# Changing a minibinder against a Natronococcus dehydrogenase

The target is a dehydrogenase from Natronococcus: MTVIARFEVIPVRDGSLSDDIAQAIEALDEFDVSYELTATDTVIEADDVDEVFDAVQAAHSTVESDRIVTSLEIDDYQSREQGADDRVESVASVLGREPKRDR

The starting design is a 78-residue minibinder: SETERLIEGTIEEIIEKTEELIEAIEALKENRGDGELAKKLSEIITFIQLEISIHIKLLAILLADLAEERRSGRHHHQ

Structure prediction before any mutation:
């Protein structure tokens, strides 16, 4: 039971966004999730998809801006007991070819 | 317009963050022998990269807004 999500909060305003981005990420600390920053987004891992939604809602709500655009992608594989090999084989079967290393 | 002002400001922020990124990379190069500092600098570099990515996405949003404003303006002036 593992939910993986990726999100970012985009305040639509001028000036530095550093504090807004940091505050949105820090809001995740109040929820039963783990997260990691990447160069392009924030990856969240949780046992329960409700925690992901609640955490991202809090992150979004922390930002003080006239307009906010928030993106959230959720990969909720509820029956998953798998390693990376299972996912790779599934893609190869659909495509009829060897999967690329960095897909 | 307000959208155009925001576009200009966003571009300026991207430039500024890119300069910060360059400085952080140079600091990392100078301190690779200090494992704890190098780890901290790598984390800072990741955060700056995330900030740049967010500004680039913001720019795309604002360009779409500008295009829509031009389309709506033509409808209202017709």
């Amino acid at each position: 039971m593992t939910v993986i999500a990726r999100f970012e909060v985009i305040p639509v305003r001028d000036g530095s966004l550093s504090d807004d981005i940091a505050q949105a990420i820090e809001a995740l600390d109040e929820f039963d999730v783990s997260y990691e920053l990447t160069a392009t987004d924030t990856v969240i891992e949780a046992d329960d998809v409700d925690e992901v939604f609640d955490a991202v809602q809090a992150a979004h709500s922390t930002v003080e801006s006239d307009r906010i655009v928030t993106s959230l992608e959720i990969d909720d594989y509820q029956s998953r007991e798998q390693g990376a090999d299972d996912r790779v084989e599934s893609v190869a079967s659909v495509l009829g070819r060897e999967p690329k290393r960095d897909r | 317009s307000e959208t155009e002002r925001l576009i200009e400001g966003t571009i300026e922020e991207i430039i500024e963050k890119t300069e910060e990124l360059i400085e952080a990379i140079e600091a990392l190069k100078e301190n690779r022998g200090d494992g704890e500092l190098a780890k901290k600098l790598s984390e800072i570099i990741t955060f700056i990269q995330l900030e740049i990515s967010i500004h680039i996405k913001l720019l795309a949003i604002l360009l779409a807004d500008l295009a829509e404003e031009r389309r709506s303006g033509r409808h209202h002036h017709q």

The site spans a target helix (Leu17, Ser18, Ile21, Ala22), neighboring strands (Glu8, Ile10, Leu37, Val69) and loops (Val12 to Ser16, Thr38 to Asp41, and Arg67). The binder's second helix supplies most of the interface, while its first helix meets the target between Arg13 and Ser18.

All structures here are models, and the binding effects estimated from them have not been tested by experiment. Each variant is made from the running best, initially the starting design, and compared with it.

## R5I and L50M

What follows from R5I in the binder's first helix and L50M in its second?

Result: The variant is predicted to bind worse. Binder Arg5 forms a salt bridge with target Asp14, whereas uncharged Ile5 finds no lasting partner. Met50 keeps the backbone hydrogen bond to target Ala39 but shifts its packing toward target Ile25 and Leu37. The lost charge pair is a plausible cost, though neither change is tested alone.

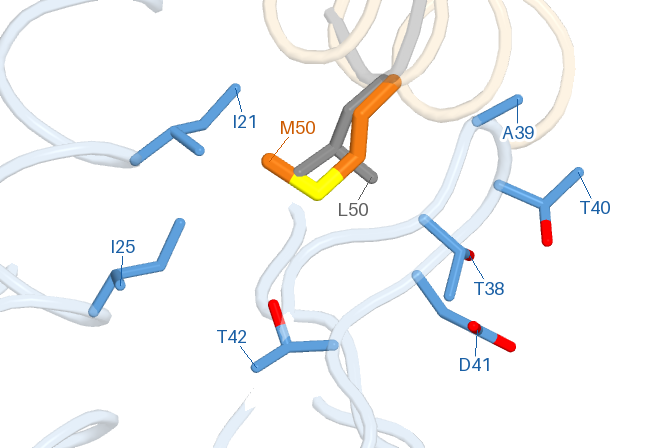
L50M near target Ile25, Ala39 and Asp41, with the old side chain gray, the new one orange and target residues blue. These views use one predicted model apiece and draw its polar contacts as dashes; only those that persist from model to model count as bonds in the text.

## L6P and D65Y

How does the binder fare with L6P in the first helix and D65Y in the second?

Result: Predicted affinity is lower. Binder Leu6 rests against target Arg13 and Asp14, but Pro6 only grazes Asp14, and the salt bridge from binder Arg5 disappears, perhaps because proline distorts the helix. Tyr65 touches and hydrogen-bonds to target Arg67 but lacks the charge that lets Asp65 form a salt bridge. Either change could be responsible.

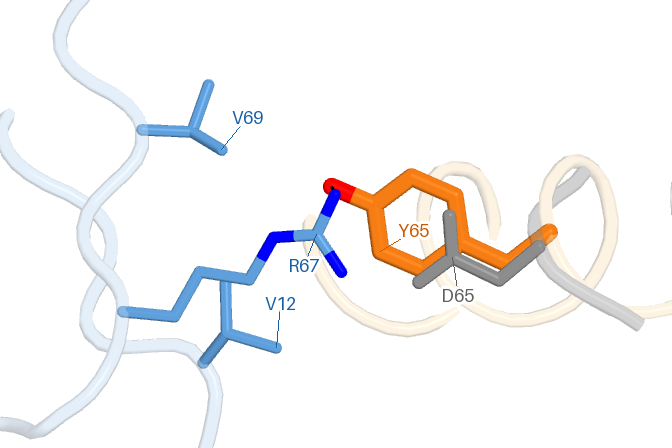
D65Y beside target Val12, Arg67 and Val69.

## E51K

What does reversing a charge in the second helix with E51K do?

Result: The change is predicted to diminish binding. Lys51 lies against target Ser18 and Ile21, as Glu51 does, but Ser18 loses its hydrogen bonds to both position 51 and binder Lys17. Glutamate can accept a hydrogen bond from the serine hydroxyl and lysine cannot, which may explain the preference.

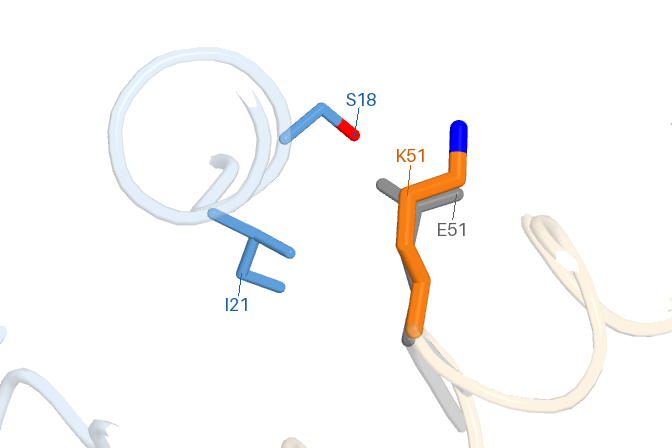
E51K with target Ser18 and Ile21.

## E13A and E51K

What if E13A, in the first helix, accompanies E51K?

Result: This variant is predicted to bind far worse. Binder Glu13 touches target Gly15 and hydrogen-bonds to the backbone of Ser16, and the short Ala13 does neither. Lys51 again lacks the bond to target Ser18. Since E51K alone costs less, trimming Glu13 appears to add a penalty, at least alongside Lys51.

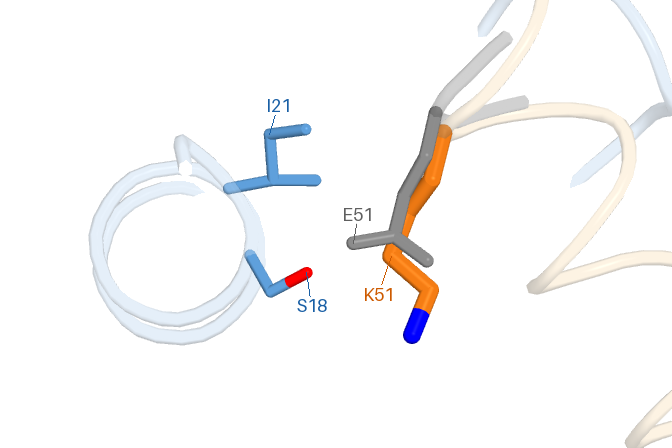
The E51K change of this pair, beside target Ser18 and Ile21.

## Q49I and L50H

How do the adjacent second-helix changes Q49I and L50H affect binding?

Result: The predicted effect is negative. Ile49 touches target Ala39 just as Gln49 does. His50 adds hydrogen bonds to target Glu8 and the Thr38 backbone, but binder Thr46 loses target Leu37, and binder Phe47 trades target Ala22 for Leu37. The rearranged packing may outweigh the new bonds.

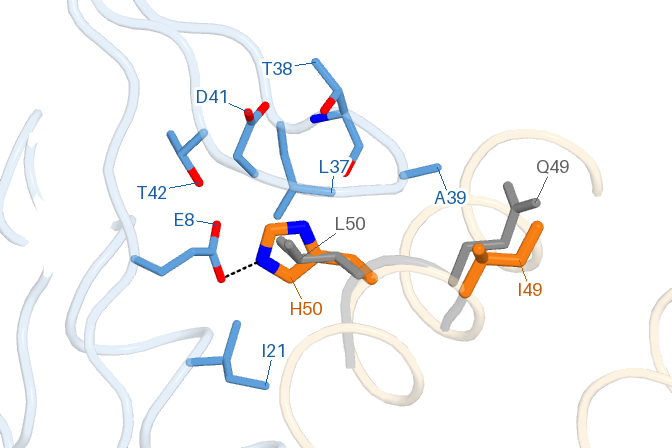
L50H and Q49I near target Glu8, Leu37, Thr38 and Ala39.

## H55W

What comes of enlarging a second-helix ring with H55W?

Result: By the model, the variant is less likely to bind. His55 touches target Leu17, while Trp55 also spreads over Gly15 and Ser16, and binder Glu13 loses its contacts with both. The bulky indole may crowd this loop, so covering more surface need not help.

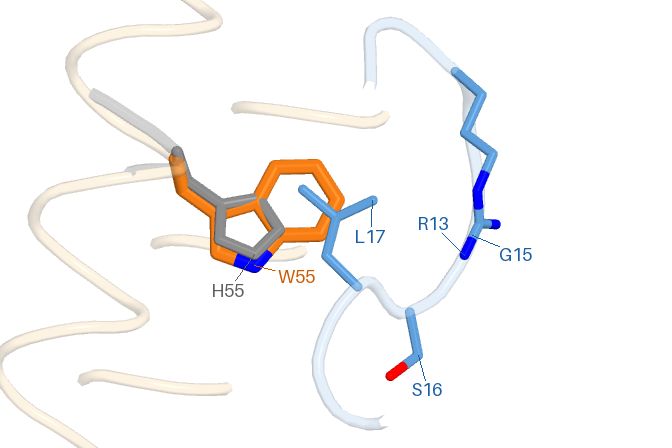
H55W beside target Arg13, Gly15, Ser16 and Leu17.

## I25Q

Does it matter if the binder's own Ile25, in the first helix, turns polar through I25Q?

Result: I25Q is predicted to boost binding, and the variant becomes the running best. Neither side chain makes a lasting contact with the target, so contacts do not explain the gain. Glutamine might suit the binder's helix or surface better.

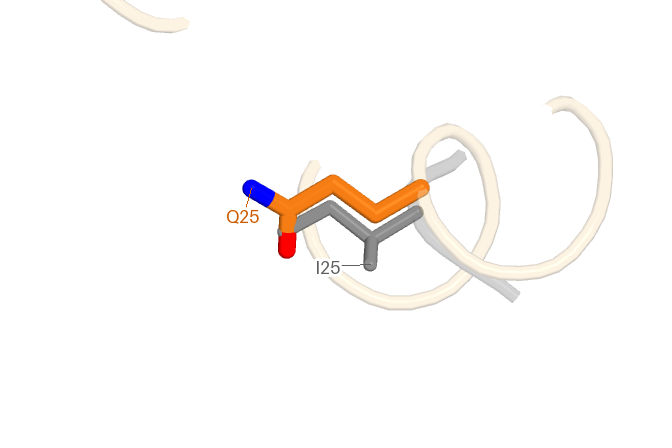
I25Q, with no target residue near enough to draw.

## E51K with Gln25 in place

How does E51K fare now that the binder carries I25Q?

Result: Predicted affinity is again lower. Packing against target Ser18 and Ile21 survives, but the hydrogen bonds from binder Glu51 and Lys17 to Ser18 are lost. The repeated pattern suggests that glutamate both bonds to the serine and helps position the oppositely charged Lys17.

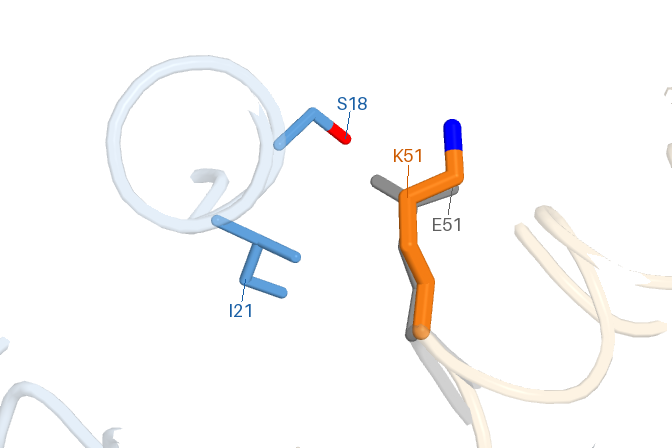
E51K next to target Ser18 and Ile21.

## T46I

What is the effect of removing a second-helix hydroxyl with T46I?

Result: Predicted binding is about the same, and the change is not kept. Thr46 and Ile46 both sit against target Leu37 and Thr38. Both branch at the beta carbon, so shape may count for more here than the hydroxyl.

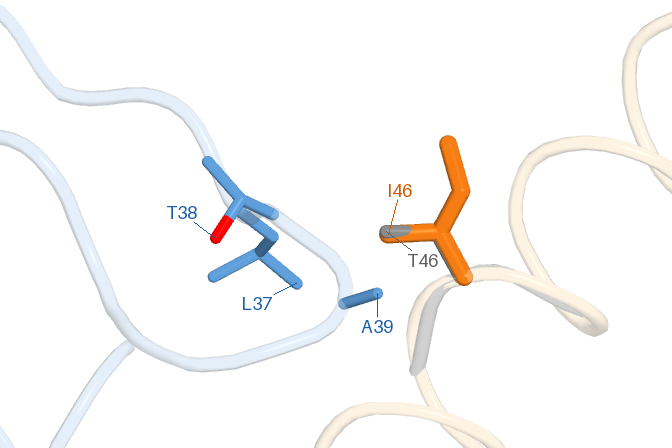
T46I beside target Leu37, Thr38 and Ala39.

## F47M and L50Q

What happens when the second helix takes both F47M and L50Q?

Result: The pair is predicted to diminish binding. The ring of binder Phe47 covers target Ile21 and Ala22, whereas Met47 only brushes target Ile25 and Leu37. Gln50 adds hydrogen bonds to target Thr42 and the backbones of Thr38 and Asp41. These apparently fail to offset the lost hydrophobic packing on the target helix, although the two effects are not separated.

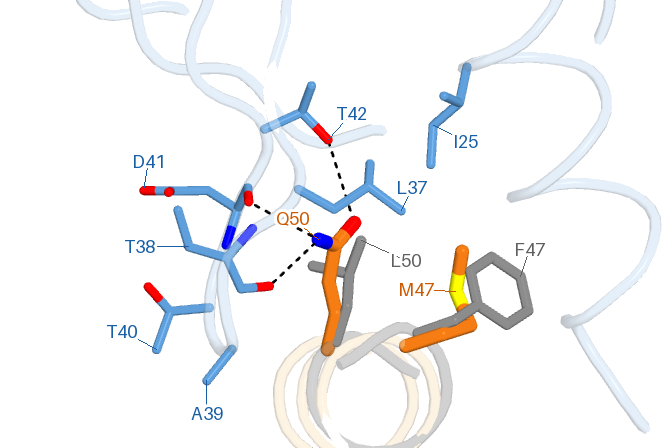
L50Q and F47M near target Ile25 and Leu37 through Thr42.

## F47Y and L50Y

How do tyrosines at the same positions, F47Y and L50Y, compare?

Result: The variant is predicted to bind worse. Tyr47 leaves target Ile21 and Ala22 for Leu37, while the large Tyr50 reaches target Ile21 and Ile25 and hydrogen-bonds to Thr42. Binder Thr46 and Glu51 lose their packing against target Leu37 and Ser18, respectively. The two rings may compete for room and displace their neighbors.

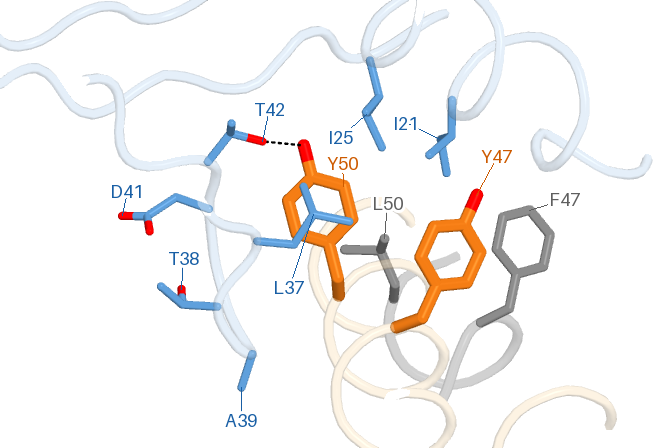
L50Y and F47Y among target Ile21, Ile25, Leu37 and Thr42.

## H55N and L63Q

What do two second-helix amides, H55N and L63Q, do together?

Result: Predicted affinity is higher, and both changes join I25Q in the running best. Asn55 only skims target Leu17, which His55 packs against, and position 63 has no steady contact before or after. Binder Phe47 gains target Ser18, and binder Glu13 shifts its packing from target Gly15 to Ser16. A smaller residue at 55 may let its neighbors settle, but the gain could equally come from L63Q.

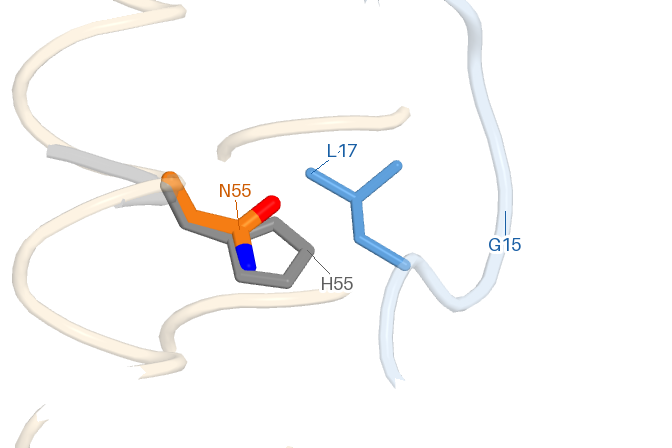
H55N beside target Gly15 and Leu17.

## K17P and D65E

Where do K17P in the first helix and D65E in the second leave the design?

Result: It is less likely to bind, by the model. Pro17 loses the hydrogen bond that Lys17 makes to target Ser18, and proline tends to disrupt helices. Glu65 preserves the salt bridge to target Arg67. That makes K17P the likelier cause, though it is not isolated.

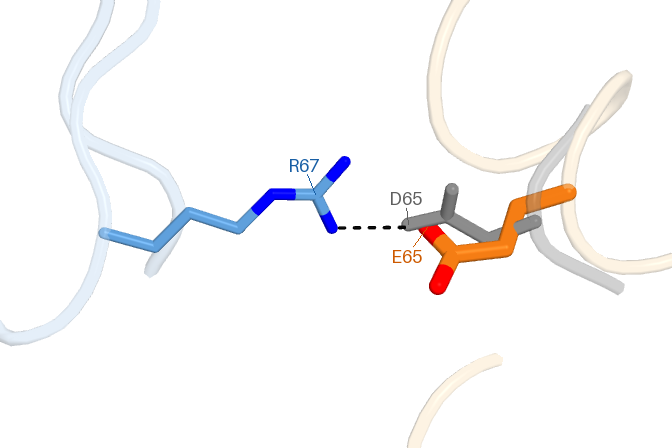
D65E with target Arg67.

## I15E

What does adding a charge to the first helix with I15E do?

Result: Predicted affinity is essentially unchanged, and the running best stays. Neither Ile15 nor Glu15 of the binder steadily touches the target. Making such a position polar therefore does not always bring the gain seen with I25Q.

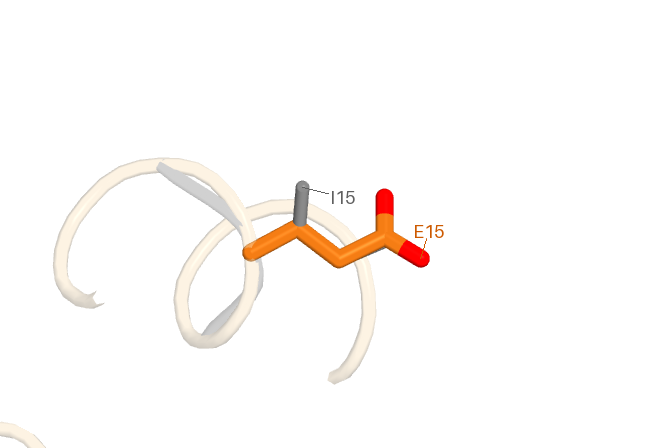
I15E, with no target residue close enough to show.

## F47Y and L58E

How does the design respond to F47Y and L58E, both in the second helix?

Result: The predicted effect is strongly negative. Tyr47 keeps target Ile21 and hydrogen-bonds to the Ser18 backbone, but loses Ala22. Binder Leu58 lies on target Ile10 and Val12, while Glu58 gives up Ile10 and bonds to the backbone of target Arg13. A carboxylate on this hydrophobic patch is probably costly because it must shed water, though F47Y may share the blame.

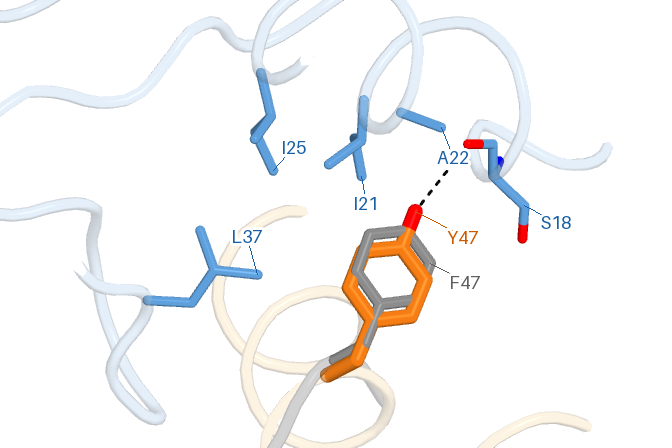
F47Y near target Ser18, Ile21 and Ala22.

## T46I with Gln25, Asn55 and Gln63 in place

What does T46I do once the binder also carries H55N and L63Q?

Result: The predicted effect is again about neutral, and Thr46 stays. Either side chain meets target Leu37 and Thr38, supporting the idea that this contact does not need the hydroxyl.

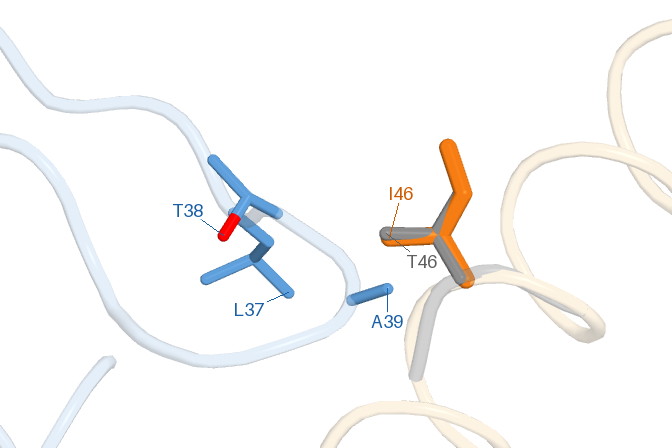
T46I next to target Leu37, Thr38 and Ala39.

## L50Q and K57H

What if L50Q is paired with K57H, farther along the second helix?

Result: The variant is predicted to bind about as well, and it is not carried forward. Gln50 trades packing on target Leu37 and Thr40 for hydrogen bonds to Thr42 and the Thr38 and Asp41 backbones. His57 hydrogen-bonds to target Glu8 in place of the Lys57 salt bridge, and loses target Ile10 and the bond to the Thr40 backbone. The changes may each be harmless, or they may cancel.

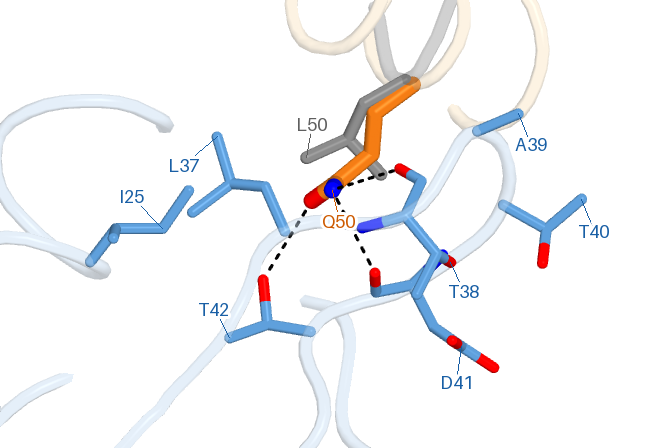
L50Q beside target Leu37 through Thr42.

## The overall best design

The best design carries I25Q, H55N and L63Q: SETERLIEGTIEEIIEKTEELIEAQEALKENRGDGELAKKLSEIITFIQLEISINIKLLAILQADLAEERRSGRHHHQ

It is predicted to bind better than the starting design, and its interface is modeled with confidence.

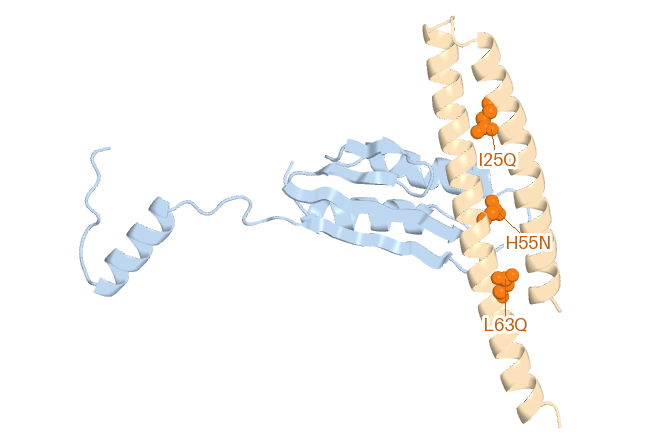
The final complex, with the target pale blue, the binder pale orange and the side chains changed by I25Q, H55N and L63Q as orange spheres.

## What this target wants from a binder

The predictions favor a hydrophobic face on the binder's second helix: Phe47 on target Ile21 and Ala22, and binder Ile54, Leu58 and Ile61 around target Ile10, although 54 and 61 are never varied. Binder Leu50 fits beside the target's Thr38 to Asp41 loop. Its backbone bond to Ala39 survives every substitution tried, and glutamine is tolerated in one pairing.

Around this face, the favored design keeps complementary polar groups. Binder Glu51 and Lys17 hydrogen-bond to target Ser18, and binder Glu13 reaches target Ser16. Binder Arg5, Lys57 and Asp65 pair with the opposite charges of target Asp14, Glu8 and Arg67, respectively. Binder position 46 accepts threonine or isoleucine. The predicted gains come with glutamine at binder position 25, off the interface, and with Asn55 and Gln63 together.

The predictions disfavor lysine at binder position 51 and tryptophan at 55. Less directly, paired changes argue against proline in the first helix, trimming Glu13, replacing Phe47, rings at 50 and a negative charge at 58. Extra hydrogen bonds bring no predicted gain in the variants that give up hydrophobic packing along the way.